# An antibody Fv against an isochorismatase family protein

A lone tryptophan sits on a strand of our target, an isochorismatase family protein from Hyphomicrobiales. It belongs to a site built mostly of strands and loops, where hydrophobic side chains mingle with charged ones.

Target sequence: MSLPTKLVVVMAFDLADNGELAPAFDAVQFDSEERALRSARDLSRKHHGVIAWSRDAEPNIGEYGPPTTIFQSGEIPDME

Starting Fv: VH: EVQLLESGGGLVQPGGSLRLSCAASGFPIRDITMAWVRQAPGKGLEWVSRIGIVSNDIHYADSVKGRFTISRDNSKNTLYLQMNSLRAEDTAVYYCAGMNLGTPDDDGKPVRSYFEHWGQGTLVTVSS VL: DIQMTQSPSSLSASVGDRVTITCRASQSIDSELAWYQQKPGKAPKLLIYKASTLQTGVPSRFSGSGSGTEFSLTISGLQPDDFATYYCQQYYSSLYTFGQGTKVEIK

The two are predicted to dock like this:
Amino acid sequence: MSLPTKLVVVMAFDLADNGELAPAFDAVQFDSEERALRSARDLSRKHHGVIAWSRDAEPNIGEYGPPTTIFQSGEIPDME
Amino acid sequence: EVQLLESGGGLVQPGGSLRLSCAASGFPIRDITMAWVRQAPGKGLEWVSRIGIVSNDIHYADSVKGRFTISRDNSKNTLYLQMNSLRAEDTAVYYCAGMNLGTPDDDGKPVRSYFEHWGQGTLVTVSS
Amino acid sequence: DIQMTQSPSSLSASVGDRVTITCRASQSIDSELAWYQQKPGKAPKLLIYKASTLQTGVPSRFSGSGSGTEFSLTISGLQPDDFATYYCQQYYSSLYTFGQGTKVEIK
């Protein structure tokens, strides 16, 4: 039995030539919210939109909680 | 342990349709980028499509645009490839592939991800 | 799209040989390159990512190098298990592309 883990993700977006948002890179996971927040703040100076989010996870039973926004700047696309 | 299992391959006539499925276990596919990669008999690997975790992160190879649609059902943890207007050149083994999320480098900068997880493949044969 | 060109398309070698496979990108891809091994009837297996980092469980006789547009995979001391087809793949863009493959055969 393991304790629940937390998935922490940062994403960034730029405007494409057609004016739509496009991912600047594949989503990146971090081992802590603090590191993700630091990275997201730095990325916000470089990209049109940035979001950092986390969700609690229970990998033994395959369940994940709802996402919680840690940081958001600029424009981001709708999340699925 | 991550497992990917493709199904839905078979023999189909040109102009026909098939839907491939990829059942995933060991991780929720809603949080990672999934892809289809195909390999024609005796040939190399060709990326077909990817689907990321945001609404606008769907991409196709030029050879399949307008004919193939990638999708997923997060509640069933299953990736799909709807293939329409099939042609003989679409004959291939179709692999489902998953990309772990990237990890930051020592400076906290994002790095891109690669295909770490592969299914066994399912054969699609398009012939008269 | 970013084109990946492998060389050679095939080679014959003996157990114990040192072999080198090259991969060239049509534009800089920094170090966002992976190498895969594939045996007949099997799915590809990741060997190397980030141009030079060995995936867990891959023998140390495999090594990768390069950045920008020129990359190589080297097998030092070829073993029977290494006779397979090898593919490079760029993941610099979300329109991923593979090299055409290099078949390594027993001499």

The structures we discuss are computed, and every outcome is a model's prediction about binding rather than a measurement. H: and L: mark the antibody's heavy and light chains, target residues have no prefix, and numbering runs sequentially along each chain, without an antibody numbering scheme. Each design is built on and compared with the best so far, which we call the template.

At the start, CDR-H1 lies against Trp53, Arg55 and Tyr64. CDR-H2 meets Met11, Phe13 and Pro23, while CDR-H3 follows the stretch from Phe25 to Phe30.

## CDR-H2 and CDR-H3 at the surface

We begin with H:N56F, which is expected to make little difference. In CDR-H2, H:Asn56 hydrogen-bonds to the backbone of Leu21; the phenylalanine instead rests against Phe13, Leu21, Pro23 and Pro77. Backbone hydrogen bonds to Asp78 and Ala27 disappear elsewhere, and one to Gln29 appears. The gains and losses may simply cancel, and the template stays.

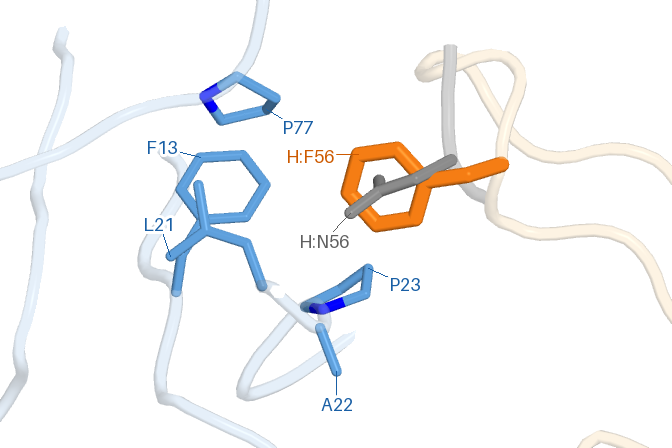
H:N56F near Phe13, Leu21, Pro23 and Pro77, with the old side chain gray, the new one orange and target residues blue. Dashes in these pictures mark polar contacts in a single prediction; only those that persist from model to model count as bonds in the text.

H:P104V, in CDR-H3, is expected to help. The proline touches Val28 and Phe30, whereas valine keeps only Phe30, and H:Ser55 loses its backbone hydrogen bond to Asp78. Those contacts do not explain a gain, though removing the proline ring may let the loop settle more comfortably. This becomes the template.

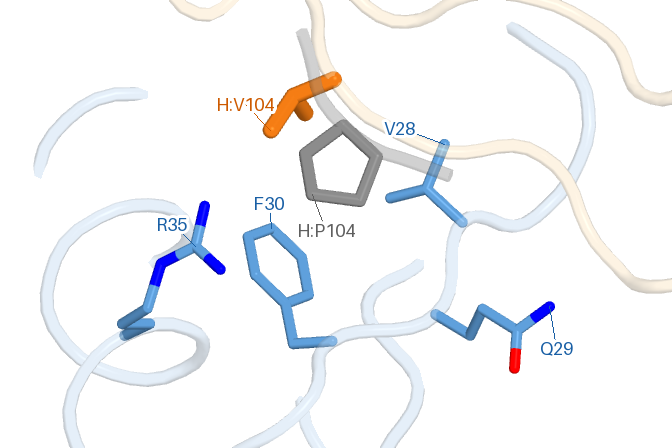
H:P104V beside Val28 and Phe30.

The pair H:L101M/H:G102R is expected to hurt badly. In the template, H:Leu101 lies against Ala27 and Gln29, and H:Gly102 pairs with their backbone as a neighboring strand would. The variant has no reliable placement on the target. Arginine may crowd that close approach, but both residues change together.

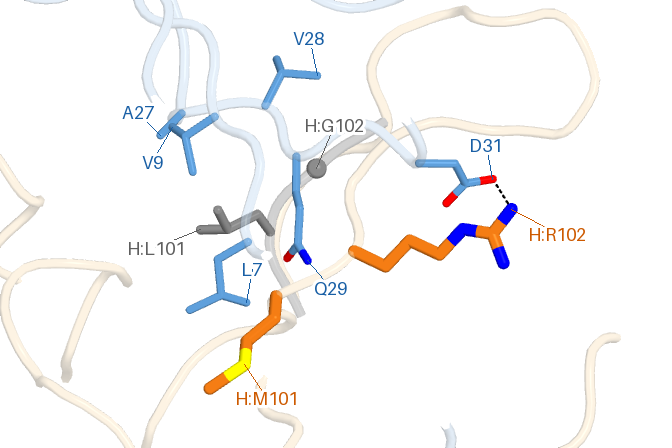
H:L101M/H:G102R with Ala27, Val28 and Gln29.

With H:L101R/H:E116S, we again expect the change to hurt, though less severely. Arginine hydrogen-bonds to Gln29 but gives up the leucine's contact with Ala27. Also in CDR-H3, H:Glu116 only grazes Met1, and serine makes no lasting contact. A charge may sit poorly at position 101, although this pair cannot establish that.

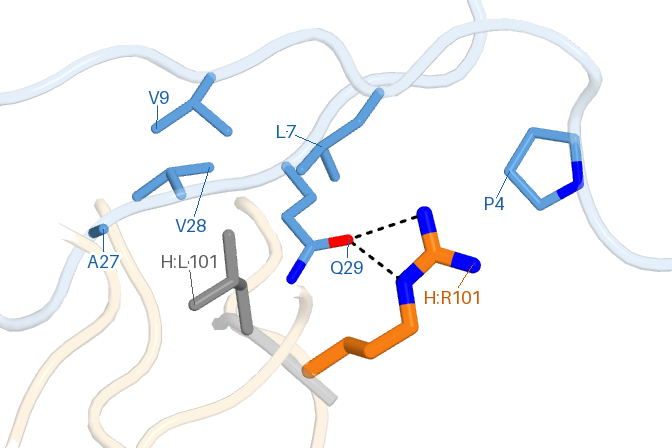
H:L101R among Leu7, Val9, Ala27 and Gln29.

Back in CDR-H2, H:V54F is expected to hurt. Valine touches Met79, and phenylalanine extends that to Met11, Phe13, Pro77 and Asp78. An aromatic ring looks well suited to this largely hydrophobic patch, so the contacts leave the loss unexplained. We keep the template.

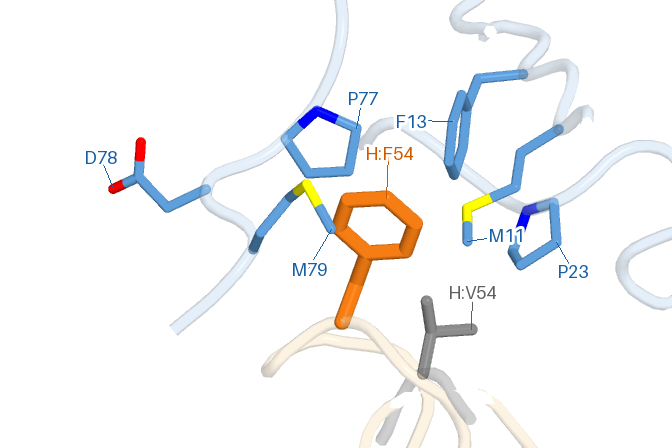
H:V54F with Met11, Phe13, Pro77, Asp78 and Met79.

## CDR-H1 and its neighboring loops

Next comes H:P28S/H:D31S/H:I53V, expected to hurt a great deal. In the template's CDR-H1, H:Pro28 meets Tyr64, and H:Asp31 touches Leu7 and forms a salt bridge with Arg55. H:Ile53 in CDR-H2 rests on Met11. The substitutions remove a charge and trim hydrophobic surface, and no convincing complex emerges. We cannot tell which loss matters most.

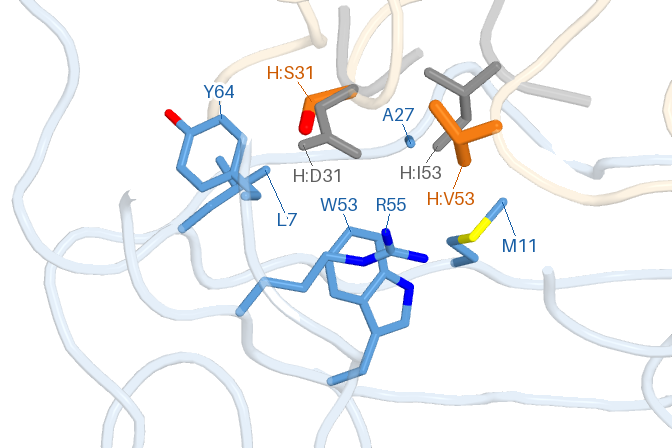
H:D31S and H:I53V near Leu7, Met11, Trp53 and Arg55.

H:P28M should neither help nor hurt appreciably. Methionine preserves the proline's contact with Tyr64 and also reaches Gly62. The position apparently accepts another nonpolar side chain without rewarding extra length, so proline stays.

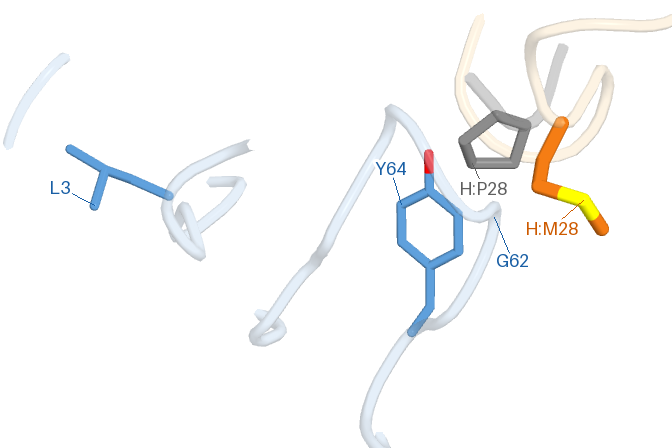
H:P28M beside Gly62 and Tyr64.

For H:G26I/H:F27G/H:L101E, the expectation is that it hurts severely. In CDR-H1, H:Gly26 brushes Leu3, Pro59 and Tyr64, and H:Phe27 leans on Leu3. Moving bulk between them could reshape the loop, while glutamate puts a charge where H:Leu101 meets Ala27 and Gln29. The model cannot place this variant with confidence, so both explanations remain inferences.

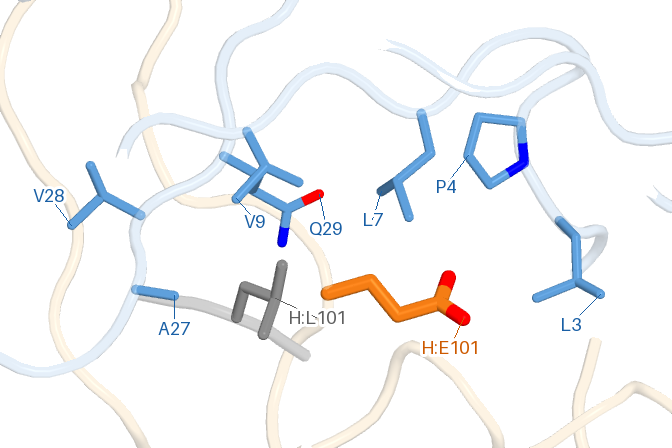
H:L101E near Leu7, Val9, Ala27 and Gln29, with the variant overlaid on the template's pose.

H:L101M, now by itself, is expected to hurt. Methionine retains Ala27 and Gln29 and adds Val9, so lost contact is not the explanation. Perhaps branched leucine fits better than a longer, more flexible chain. The penalty is milder than with H:L101M/H:G102R, suggesting that the glycine substitution adds harm in that pair.

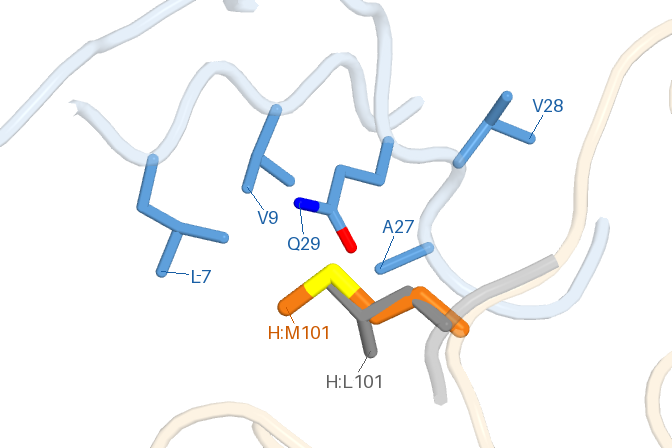
H:L101M against Val9, Ala27 and Gln29.

We expect H:P28F/H:D31N/H:T103N to hurt sharply. A bulky ring replaces the proline on Tyr64, and neutral asparagine replaces the aspartate paired with Arg55. H:Thr103, in CDR-H3, only skims Val28 and Gln29 beforehand. The resulting binding geometry is uncertain. Both designs that neutralize H:Asp31 fare poorly, which hints that its salt bridge matters, but both also replace H:Pro28.

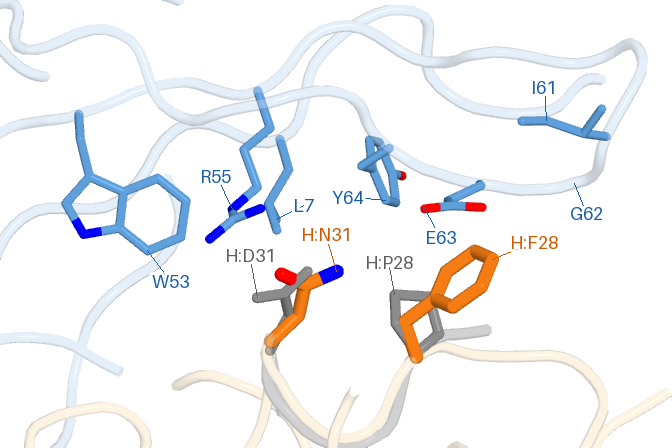
H:D31N and H:P28F near Trp53, Arg55 and Tyr64.

## Around Phe25 and Asp26

Farther along CDR-H3, H:P110L is expected to leave binding about where it is. Proline rests on Phe25, and leucine covers both Phe25 and Val28. Either nonpolar residue seems adequate here, and the template is unchanged.

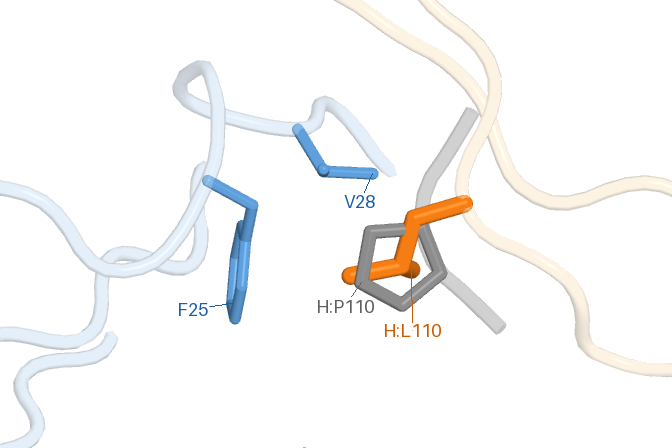
H:P110L beside Phe25 and Val28.

The nearby substitution H:R112Q is expected to help. Arginine lies against Asp26 and forms a salt bridge with it; glutamine keeps the contact without the charge pairing. Meanwhile H:Val54 gains Met11, and H:Pro28 moves from Tyr64 to Glu63. An exposed salt bridge can be worth little, because both partners must shed water, and the benefit may come from those distant adjustments. We take this as the template.

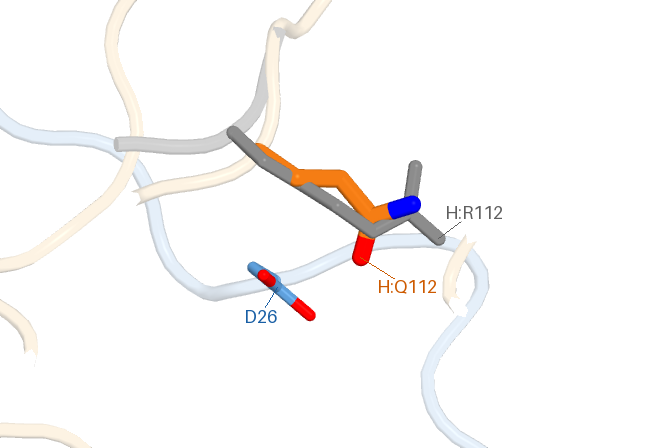
H:R112Q next to Asp26.

H:D57M/H:G102Y/L:Y96N is expected to hurt greatly. In CDR-H2, H:Asp57 touches Pro23 and sits near the like charge of Asp26, while L:Tyr96 in CDR-L3 just reaches Asp26. Methionine would remove that repulsion, but tyrosine adds a large ring where H:Gly102 pairs with the target backbone. No dependable pose results. Crowding at 102 would fit the earlier arginine design too, though neither isolates it.

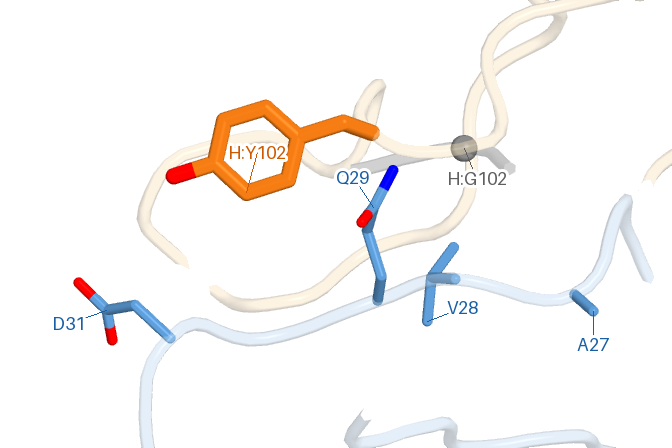
H:G102Y near Ala27, Val28 and Gln29, with the variant overlaid on the template's pose.

## The Met11 and Phe13 patch

In CDR-H2, H:V54F/H:N56I is expected to help. Phenylalanine keeps the valine's contacts with Met11 and Met79 and adds Trp53 and Glu80. Isoleucine gives up the hydrogen bond to Leu21, holds on to Pro23, and gains Met11 and Phe13. H:Pro28 also returns to Tyr64.

Recall that H:V54F alone is unfavorable on an earlier template. Here the ring sits differently, perhaps because isoleucine occupies the Phe13 side of the patch. We have no design with H:N56I alone, so the credit goes to the pair, and both enter the template.

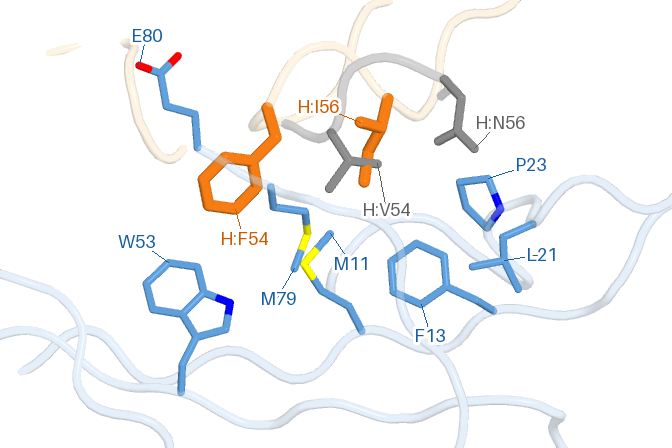
H:V54F/H:N56I among Met11, Phe13, Pro23, Trp53 and Met79.

Then H:I56F/H:L101R is expected to hurt heavily. It replaces the isoleucine on Met11, Phe13 and Pro23 and the leucine on Ala27 and Gln29, leaving no trustworthy model of the complex. Phenylalanine at 56 is tolerated in our first design, but might now crowd H:Phe54. Arginine at 101 is already suspect, so either could contribute.

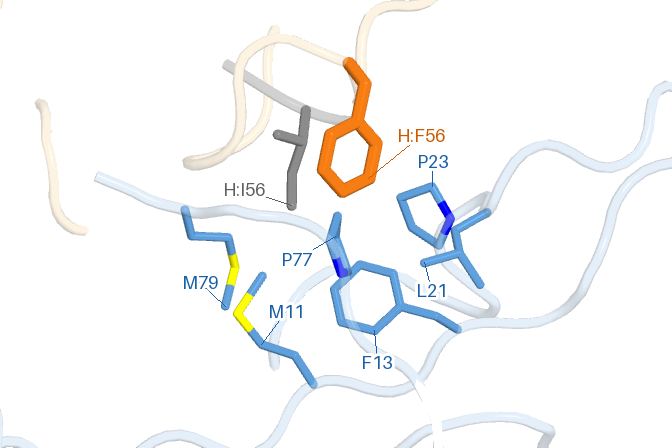
H:I56F near Met11, Phe13 and Pro23, with the variant overlaid on the template's pose.

## Phe30, Trp53 and their surroundings

The reversion H:V104P is expected to hurt. Both residues touch Phe30, but with proline, H:Gly102 loses its backbone hydrogen bond to Ala27, while H:Leu101 gains one to Gln29. Valine is thus preferred on two different templates, plausibly through its effect on the shape of the loop. It stays.

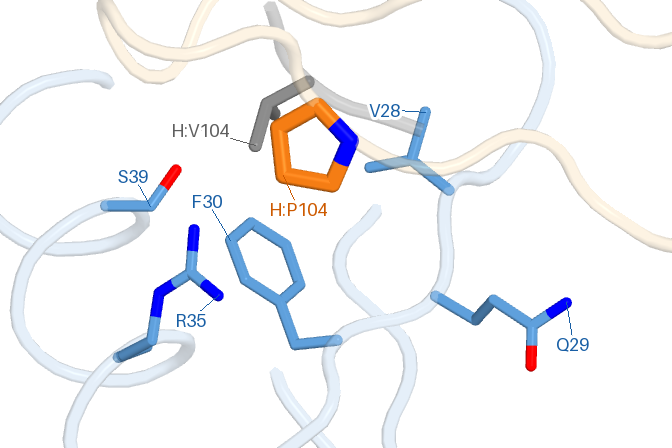
H:V104P beside Val28, Gln29 and Phe30.

H:R30W/H:Q112R/L:E32Y is expected to help. In CDR-H1, H:Arg30 holds a positive charge close to Arg55. Tryptophan removes it and settles against Trp53, Pro67 and Met79. H:Arg112 restores the salt bridge to Asp26, while position 32 of CDR-L1 makes no steady contact as either residue.

The Fv also shifts: H:Phe27 gains Leu7 and Tyr64, and H:Pro28 gains Arg55, while H:Asp31 leaves Leu7 and both H:Thr33 and H:Arg50 lose contacts with Asp26. Trading repulsion for aromatic packing is an attractive explanation, but the tryptophan is never tested alone. All three substitutions are carried forward.

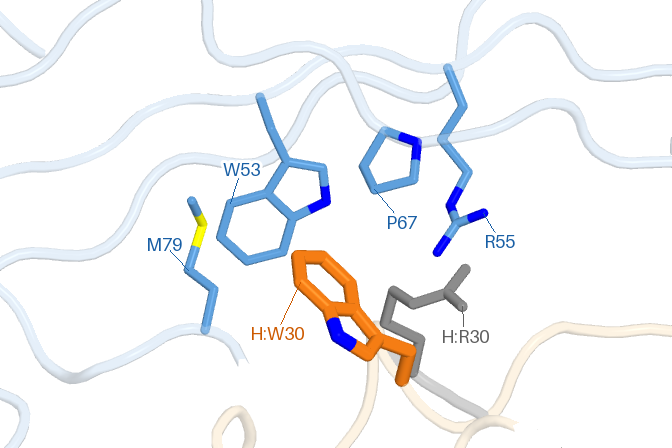
H:R30W with Trp53, Arg55, Pro67 and Met79, the previous binder overlaid on the new pose.

## The whole interface

That last design is the best overall. It is predicted to bind far better than the starting Fv, with a confidently modelled interface. It carries H:R30W/H:V54F/H:N56I/H:P104V/L:E32Y, and position 112 is back to its original arginine.

Final Fv: VH: EVQLLESGGGLVQPGGSLRLSCAASGFPIWDITMAWVRQAPGKGLEWVSRIGIFSIDIHYADSVKGRFTISRDNSKNTLYLQMNSLRAEDTAVYYCAGMNLGTVDDDGKPVRSYFEHWGQGTLVTVSS VL: DIQMTQSPSSLSASVGDRVTITCRASQSIDSYLAWYQQKPGKAPKLLIYKASTLQTGVPSRFSGSGSGTEFSLTISGLQPDDFATYYCQQYYSSLYTFGQGTKVEIK

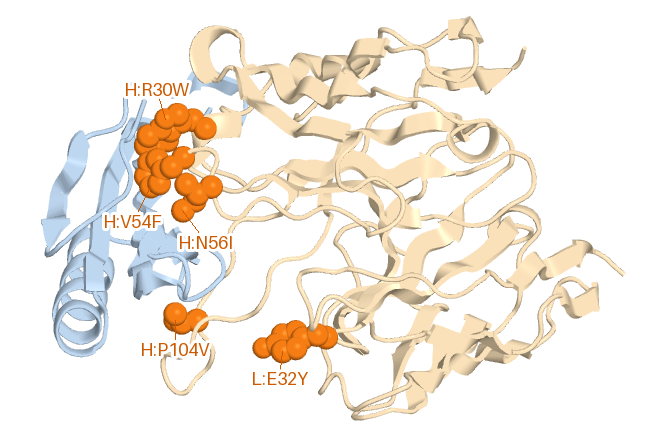
The final complex, with the target pale blue, the binder pale orange and the side chains that differ from the start as orange spheres.

So what does this target want? The predictions favor hydrophobic coverage by the heavy chain, from Pro23 and Phe13 across Met11 to Trp53 and Met79. That means aromatic H:Trp30 and H:Phe54 alongside branched H:Ile53 and H:Ile56, with 54 and 56 chosen together. Beside them, H:Phe27 and H:Pro28 cover Tyr64, and acidic H:Asp31 pairs with Arg55.

In CDR-H3, they favor leucine at 101 against Leu7, Val9, Ala27 and Gln29, glycine at 102 for backbone pairing, and valine at 104 against Phe30. Position 110 accepts proline or leucine near Phe25. At 112, glutamine and arginine each appear in an improved design, so that salt bridge to Asp26 seems optional.

The predictions argue against methionine at 101 and proline at 104. With less certainty, since these changes come in combinations, they discourage a charge at 101, bulk at 102, a neutral residue at 31 and a positive charge facing Arg55. Above all, they favor side chains that fit with their neighbors over ones that merely touch more of the target.